The target is a DUF1330 domain-containing protein from Campylobacterales.

Target sequence: MEKYTVVIEGTFNDNKMQSEEFAQYSKRSNANGEAHGGIVKNKFMIEGNLTQSNTPHFVILIEFPSKDAAKKAFSSEEYLSIIYLRDIIFKDVKILLPK

Starting nanobody, numbered sequentially rather than by an antibody scheme: QVQLVESGGGLVQAGGSLRLSCAASESTSDFIAMGWFRQAPGPEREFVATIARKGGSTYYRNSVKGRFTISRDNAKNTVYLQMNNMKPEDTAVYYCAAYRRERDDDFSVYEYWGQGTQVTVSS

Modelled complex:
């Protein structure tokens, strides 16, 4: 079956990278992703941007068994139950579905 | 129209206990999660405890683990926060929150908040 990679990028709210909210979100979102077959392939903390456009603080690549599995992970009751933490932690976050 | 009403706040001595209640105007089983947040003067609102509908799993901020217990009574449509061994740093306005999914394929939720209840812990 054809594997599918989701691209996540985002920017933290001030002082949230080492916050307990982020630690909880990370733990619960990772467990949910793994339950749907997700594997973190790359995690990049962004040092800079060679253009003047918006620069995320991080980019994460998560590989799933299928596009459907990825969409189910991010619409699961488990994931939806932690969106309140996501909103506290991130100034901006995108969960991108590549072609 | 969802309404959440907190009660049980007040003044307590350090080391004492207090129980907060959050009464919902709709069935608490309709929310995928409910929880407590707090806001002290100056700092941003912070997570304290949540309880998930699925499995009834509870989650706590580290500084309250072992001291605070969140519980749910669906017969009374109420969520509780039992706060034991309270410390001055627990002083804040405590807010109840609830989260509801409208559609099975949604990637977002509706969130509802109470008006808050003041908790003050004196030395």
């Amino acid at each position: 079956m054809e594997k599918y990679t989701v691209v996540i990028e985002g920017t933290f709210n001030d002082n949230k990278m080492q916050s307990e909210e982020f630690a909880q979100y990370s733990k619960r979102s990772n467990a949910n992703g793994e339950a749907h077959g997700g594997i973190v392939k790359n995690k990049f903390m962004i040092e800079g941007n060679l253009t003047q456009s918006n620069t995320p603080h991080f980019v994460i690549l998560i590989e799933f068994p299928s596009k459907d599995a990825a969409k189910k992970a991010f619409s699961s009751e488990e994931y939806l139950s932690i969106i309140y933490l996501r909103d506290i932690i991130f100034k901006d976050v995108k969960i991108l579905l590549p072609k | 129209q969802v309404q959440l009403v907190e009660s049980g706040g007040g003044l307590v001595q350090a080391g004492g206990s207090l129980r907060l209640s959050c009464a919902a105007s709709e069935s608490t089983s309709d929310f995928i999660a409910m929880g407590w947040f707090r806001q002290a003067p100056g700092p941003e609102r912070e997570f304290v405890a949540t309880i998930a509908r699925k499995g009834g799993s509870t989650y706590y901020r580290n500084s309250v683990k072992g001291r605070f217990t969140i519980s749910r009574d669906n017969a009374k449509n109420t969520v509780y926060l039992q706060m034991n061994n309270m410390k001055p740093e627990d002083t804040a306005v405590y807010y109840c929150a609830a989260y509801r999914r409208e559609r099975d394929d949604d990637f977002s939720v509706y969130e509802y908040w109470g008006q808050g209840t003041q908790v003050t812990v004196s030395s």

Nothing here was measured; all structures and effects on binding are computed predictions.

## Design 1: D105E

Asp105, in the binder's CDR3 loop, only grazes target Ser75. With D105E, predicted binding is about level with that of the parent sequence, the best design so far, which is retained. The longer glutamate still just brushes Ser75, suggesting that the extra reach offers little. Elsewhere, binder Phe47 gains a contact with target Gln24.

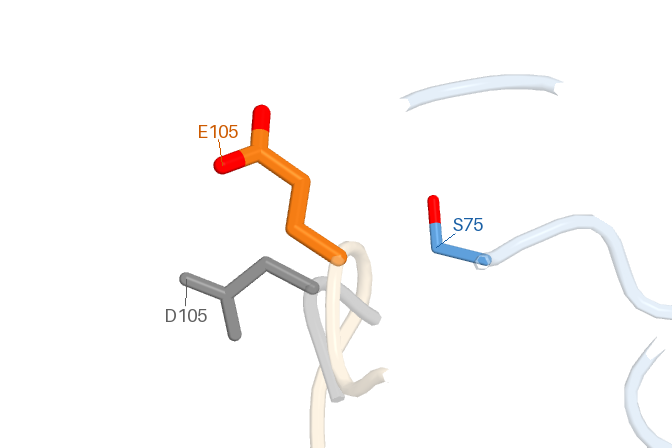
D105E beside target Ser75, with the old side chain gray, the new one orange and target residues blue. The close-ups each come from a single predicted structure, whose polar contacts are dashed; the text follows the consensus of the predictions, so the two can differ.

## Design 2: T50D, Y99M, V109L

Binder Thr50 hydrogen-bonds to target Tyr84, binder Tyr99 lies against the same residue, and binder Val109 meets target Leu80. Computed affinity falls steeply with these three mutations, and no reliable binding pose emerges. A carboxylate beside the tyrosine ring could be costly to desolvate, but any of the changes may be responsible.

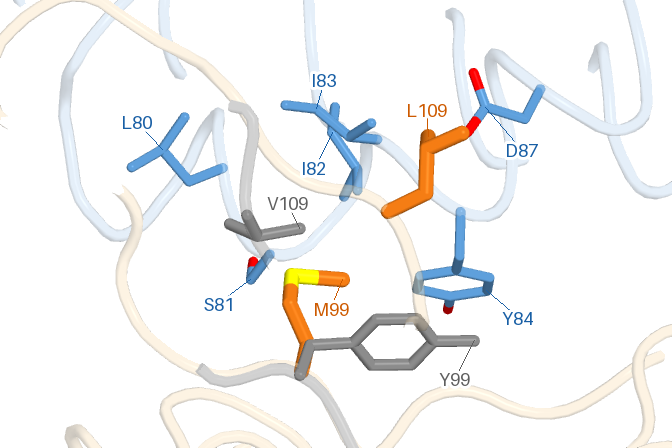
V109L and Y99M overlaid on the parent pose, near target Leu80, Ile83, Tyr84 and Asp87.

## Design 3: Y59F, V109S

Tyr59 in CDR2 rests against target Arg28, and binder Val109 against target Leu80. The modelled effect of mutating both is a large loss of binding, with no dependable complex to inspect. Serine may cover the leucine poorly, though loss of the Tyr59 hydroxyl could also matter.

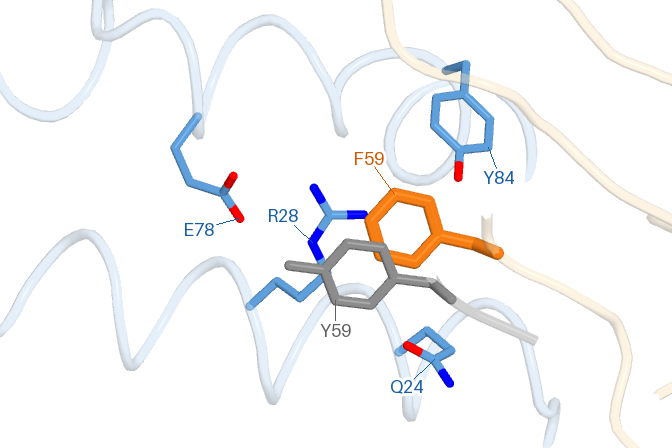
Y59F with target Gln24, Arg28, Glu78 and Tyr84.

## Design 4: D104E

Asp104 in CDR3 makes only glancing contact with target Ser75. The D104E variant is expected to bind about as well as the parent sequence and is not adopted. Glu104 stays peripheral, which probably explains the tolerance, and binder Phe47 again picks up target Gln24.

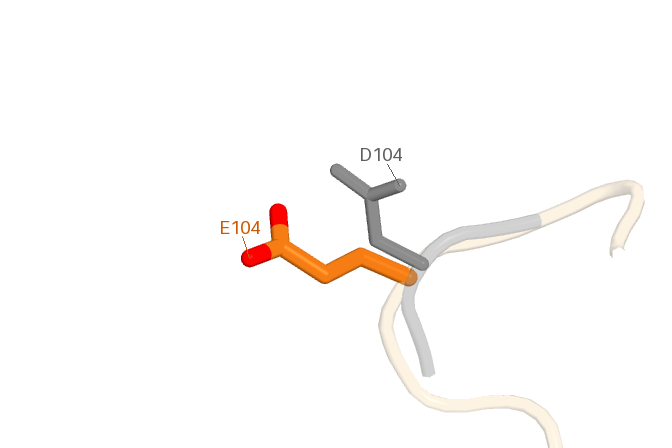
D104E, with no target residue near enough to be drawn.

## Design 5: I32K, V109F

Ile32 in CDR1 sits against target Glu77 and Leu80, and binder Val109 shares that leucine. The double mutant is predicted to bind far more loosely and cannot be placed with confidence. Although lysine might pair with Glu77, a charge and a bulky ring may both fit badly around Leu80.

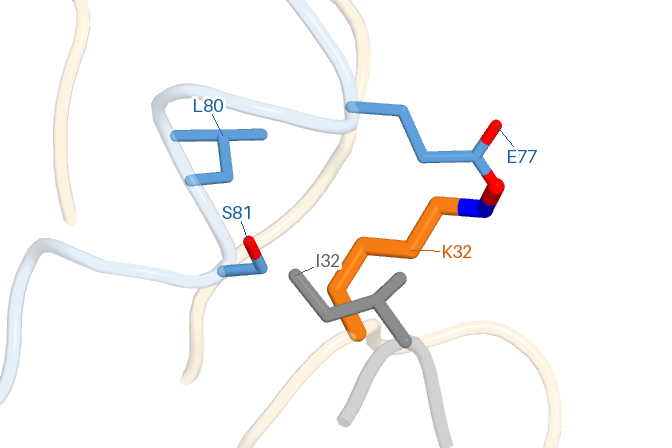
I32K with target Glu77, Leu80 and Ser81.

## Design 6: R53Y

Arg53 in CDR2 forms a salt bridge with target Glu77. In silico, R53Y alone lowers affinity sharply and leaves the binding mode uncertain. Neutral tyrosine cannot replace the charge pair, which therefore appears to be an important anchor.

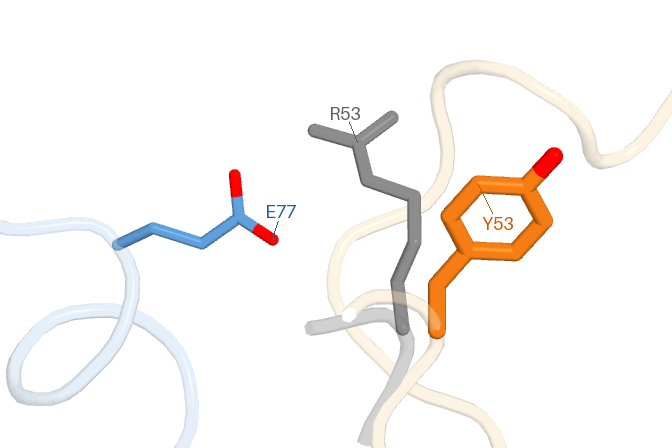
R53Y overlaid on the parent pose, beside target Glu77.

## Design 7: A33V, S108G

Ala33 in CDR1 contacts target Ser81, while Ser108 in CDR3 skims target Leu80 and Ile83. Together the mutations greatly reduce predicted binding, and no convincing pose is found. Glycine may loosen CDR3, or valine may fit poorly among these neighbors; this pair cannot distinguish the two.

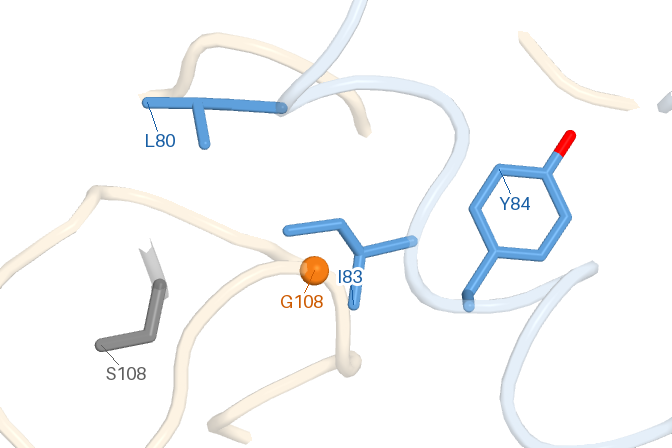
S108G overlaid on the parent pose, near target Leu80, Ile83 and Tyr84.

## Design 8: R53T, Y59N, F107W

Binder Arg53 pairs with target Glu77, binder Tyr59 meets target Arg28, and Phe107 in CDR3 lies across target Lys71, Phe74 and Ser75. Against the parent sequence, the triple mutant is computed to be much the weaker binder. Its placement is unresolved. Losing the salt bridge may suffice, as R53Y suggests, so little can be concluded about the other mutations.

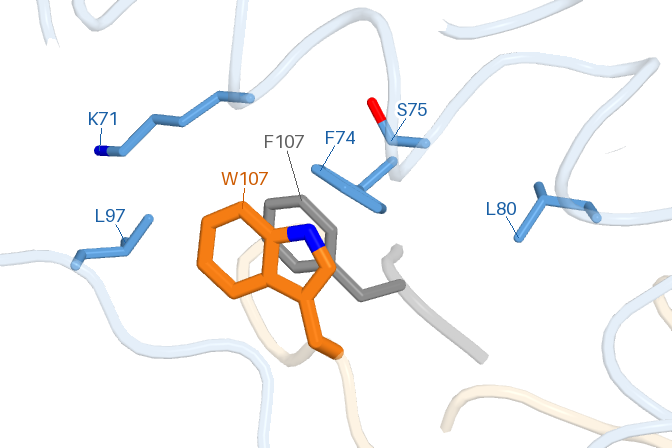
F107W with target Lys71, Phe74, Ser75, Leu80 and Leu97.

## Design 9: I32L

This mutation swaps binder Ile32, which contacts target Glu77 and Leu80, for its isomer. The prediction is far looser binding, without a trustworthy pose. Size and hydrophobicity hardly change, so shape is the likely cause: the site may prefer branching at the β-carbon.

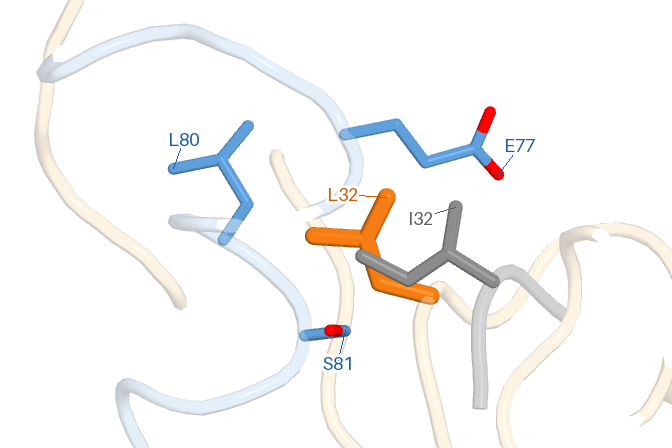
I32L with target Glu77, Leu80 and Ser81.

## Design 10: R101Y, S108N, V109I

In CDR3, Arg101 hydrogen-bonds to the backbone of target Ser75 and joins Val109 against target Leu80. Binder Ser108 lightly touches target Leu80 and Ile83. Modelled affinity declines severely when all three change. With no credible pose, crowding around Leu80 is only a possibility, and no single mutation can be blamed.

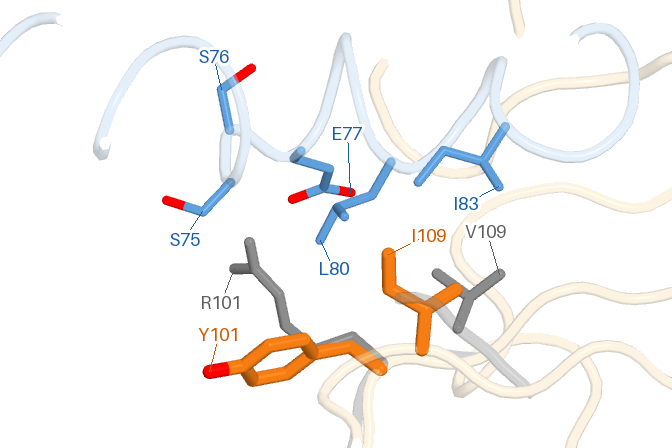
R101Y and V109I with target Ser75, Glu77, Leu80 and Ile83.

## Design 11: D106P

Asp106 in CDR3 sits at the fringe of target Ser75 and Leu80. D106P strengthens predicted binding, and this design becomes the parent sequence. Pro106 is just as marginal, so contacts do not explain the gain. Proline may stiffen the loop in a useful shape, or removing a negative charge may help.

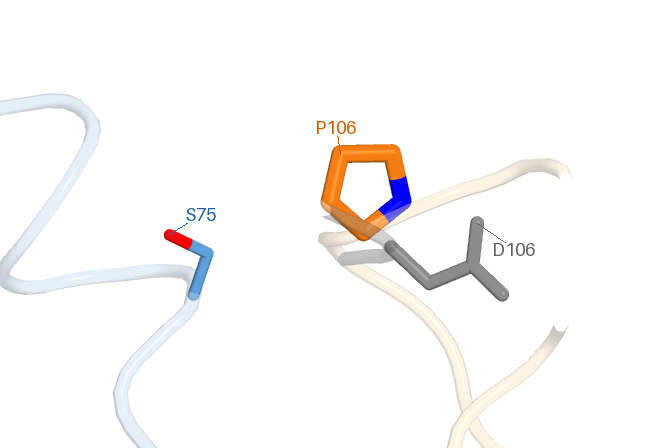
D106P beside target Ser75.

## Design 12: I32V, Y99F

Binder Ile32 touches target Glu77 and Leu80, and Tyr99 in CDR3 touches target Tyr84. The double mutant is expected to be a stronger binder than the parent sequence and replaces it.

Val32 keeps the old contacts and adds target Ser81, Phe99 stays on Tyr84, and binder Lys54 now leans against Glu77. Valine preserves the β-branch that leucine lacks, while phenylalanine keeps the ring without its hydroxyl. Either could account for the improvement.

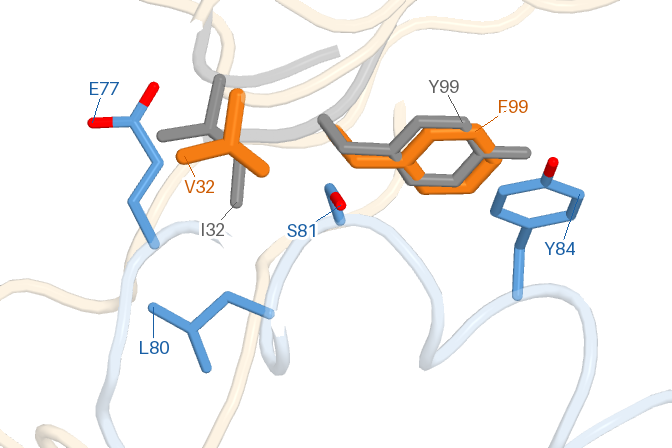
I32V and Y99F with target Glu77, Leu80, Ser81 and Tyr84.

## Design 13: F107Q

Binder Phe107 spans target Lys71, Phe74 and Ser75. F107Q is predicted to bind more loosely than the parent sequence and is dropped. Gln107 retains only Ser75, and binder Val32 loses target Ser81. A flexible amide probably cannot match an aromatic ring against Phe74 and the aliphatic stem of Lys71.

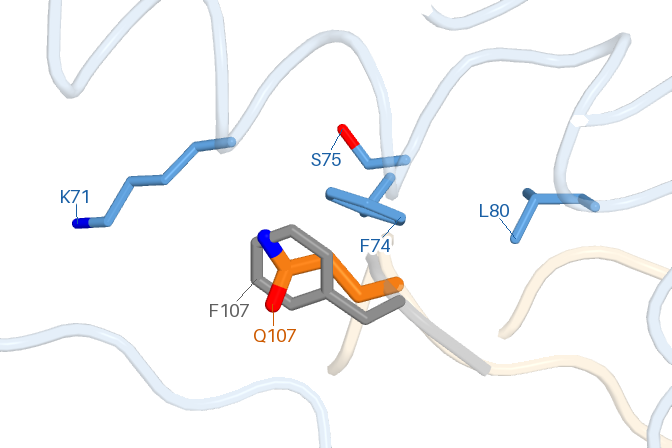
F107Q with target Lys71, Phe74, Ser75 and Leu80.

## Design 14: S29D, A33V, E102R

Binder Ala33 touches target Ser81, whereas Ser29 in CDR1 and Glu102 in CDR3 have no persistent partner on the target. Computed affinity improves, and all three mutations enter the parent sequence.

Val33 reaches target Tyr84 as well as Ser81, while Asp29 and Arg102 remain unengaged. In the binder framework, Phe47 trades target Tyr84 for Glu21, and Arg61 gains contact with target Glu20. Better filling by valine is plausible, but the charge changes could act indirectly. The loss in design 7 may thus reflect S108G or the different parent sequence.

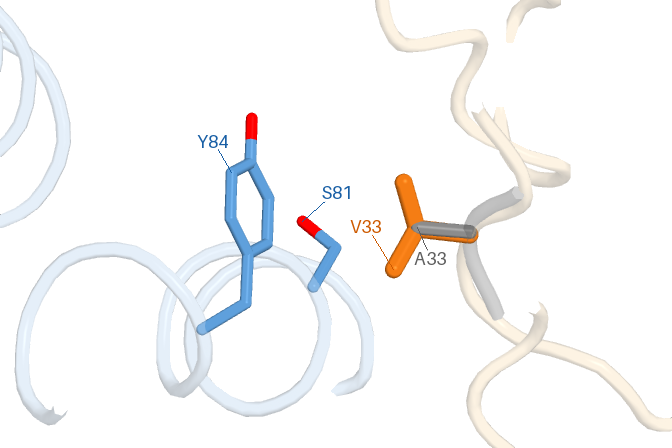
A33V with target Ser81 and Tyr84.

## Design 15: V32G, K54H, Y59N

Binder Val32 covers target Glu77, Leu80 and Ser81. In CDR2, Lys54 contacts Glu77 and makes a backbone hydrogen bond with it, and Tyr59 meets target Arg28. These mutations cut modelled binding drastically.

Gly32 merely grazes Glu77, His54 has no lasting contact, and Asn59 leaves Arg28 for a hydrogen bond to target Gln24. Target Tyr84 regains binder Phe47 but loses binder Val33. The new contacts apparently cannot offset the combined losses.

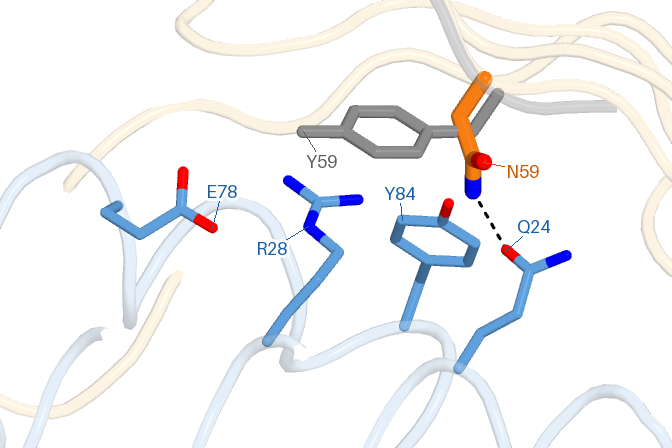
Y59N with target Gln24, Arg28, Glu78 and Tyr84.

## Design 16: R101F

Binder Arg101 hydrogen-bonds to the backbone of target Ser75 and lies along target Leu80. The R101F variant is predicted to be about as good a binder as the parent sequence, which is kept. Phe101 gives up the hydrogen bond but contacts target Glu77 as well as Leu80, so added packing may compensate.

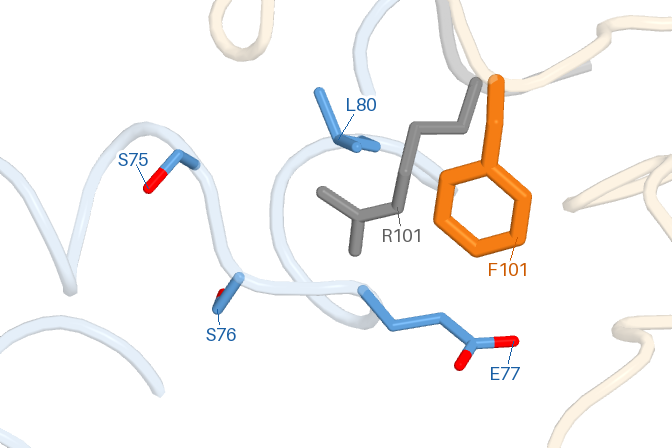
R101F with target Ser75, Ser76, Glu77 and Leu80.

## What the target favors

The best design is design 14, which carries S29D, I32V, A33V, Y99F, E102R and D106P. It has a confidently modelled interface and is predicted to bind far better than the starting nanobody.

Final sequence: QVQLVESGGGLVQAGGSLRLSCAASESTDDFVVMGWFRQAPGPEREFVATIARKGGSTYYRNSVKGRFTISRDNAKNTVYLQMNNMKPEDTAVYYCAAFRRRRDDPFSVYEYWGQGTQVTVSS

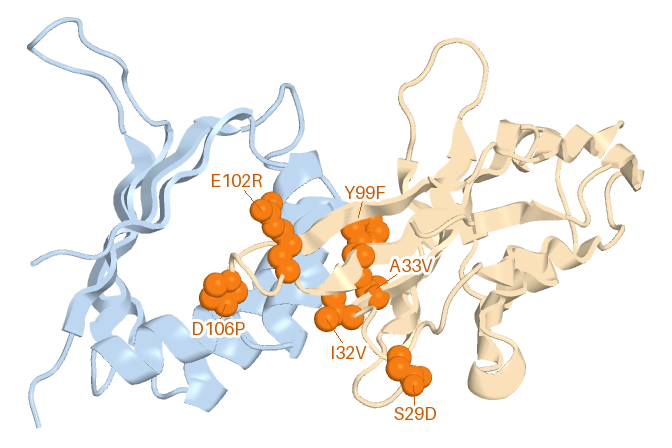
The final complex, with the target pale blue, the binder pale orange and mutated side chains as orange spheres.

The predictions favor a closely fitted, mostly nonpolar surface over the target helix bearing Leu80, Ser81 and Tyr84. The binder supplies small β-branched residues at 32 and 33, an aromatic ring at 99, and Phe37, Val109 and the hydrogen-bonding Thr50, though most of these were never varied alone. Single mutations support a positive charge at 53 for target Glu77, phenylalanine at 107 for target Lys71 and Phe74, and proline at 106. The best design also keeps binder Tyr59 against target Arg28, along with untested framework salt bridges from Glu44 to target Lys16 and from Arg61 to target Glu20 and Glu21.

Binder positions 104 and 105 tolerate either acidic residue, and 101 accepts arginine or phenylalanine. The predictions disfavor leucine at 32, loss of the charge at 53 and glutamine at 107. Every design altering Tyr59 or Val109 also fares much worse, although always in company with other mutations.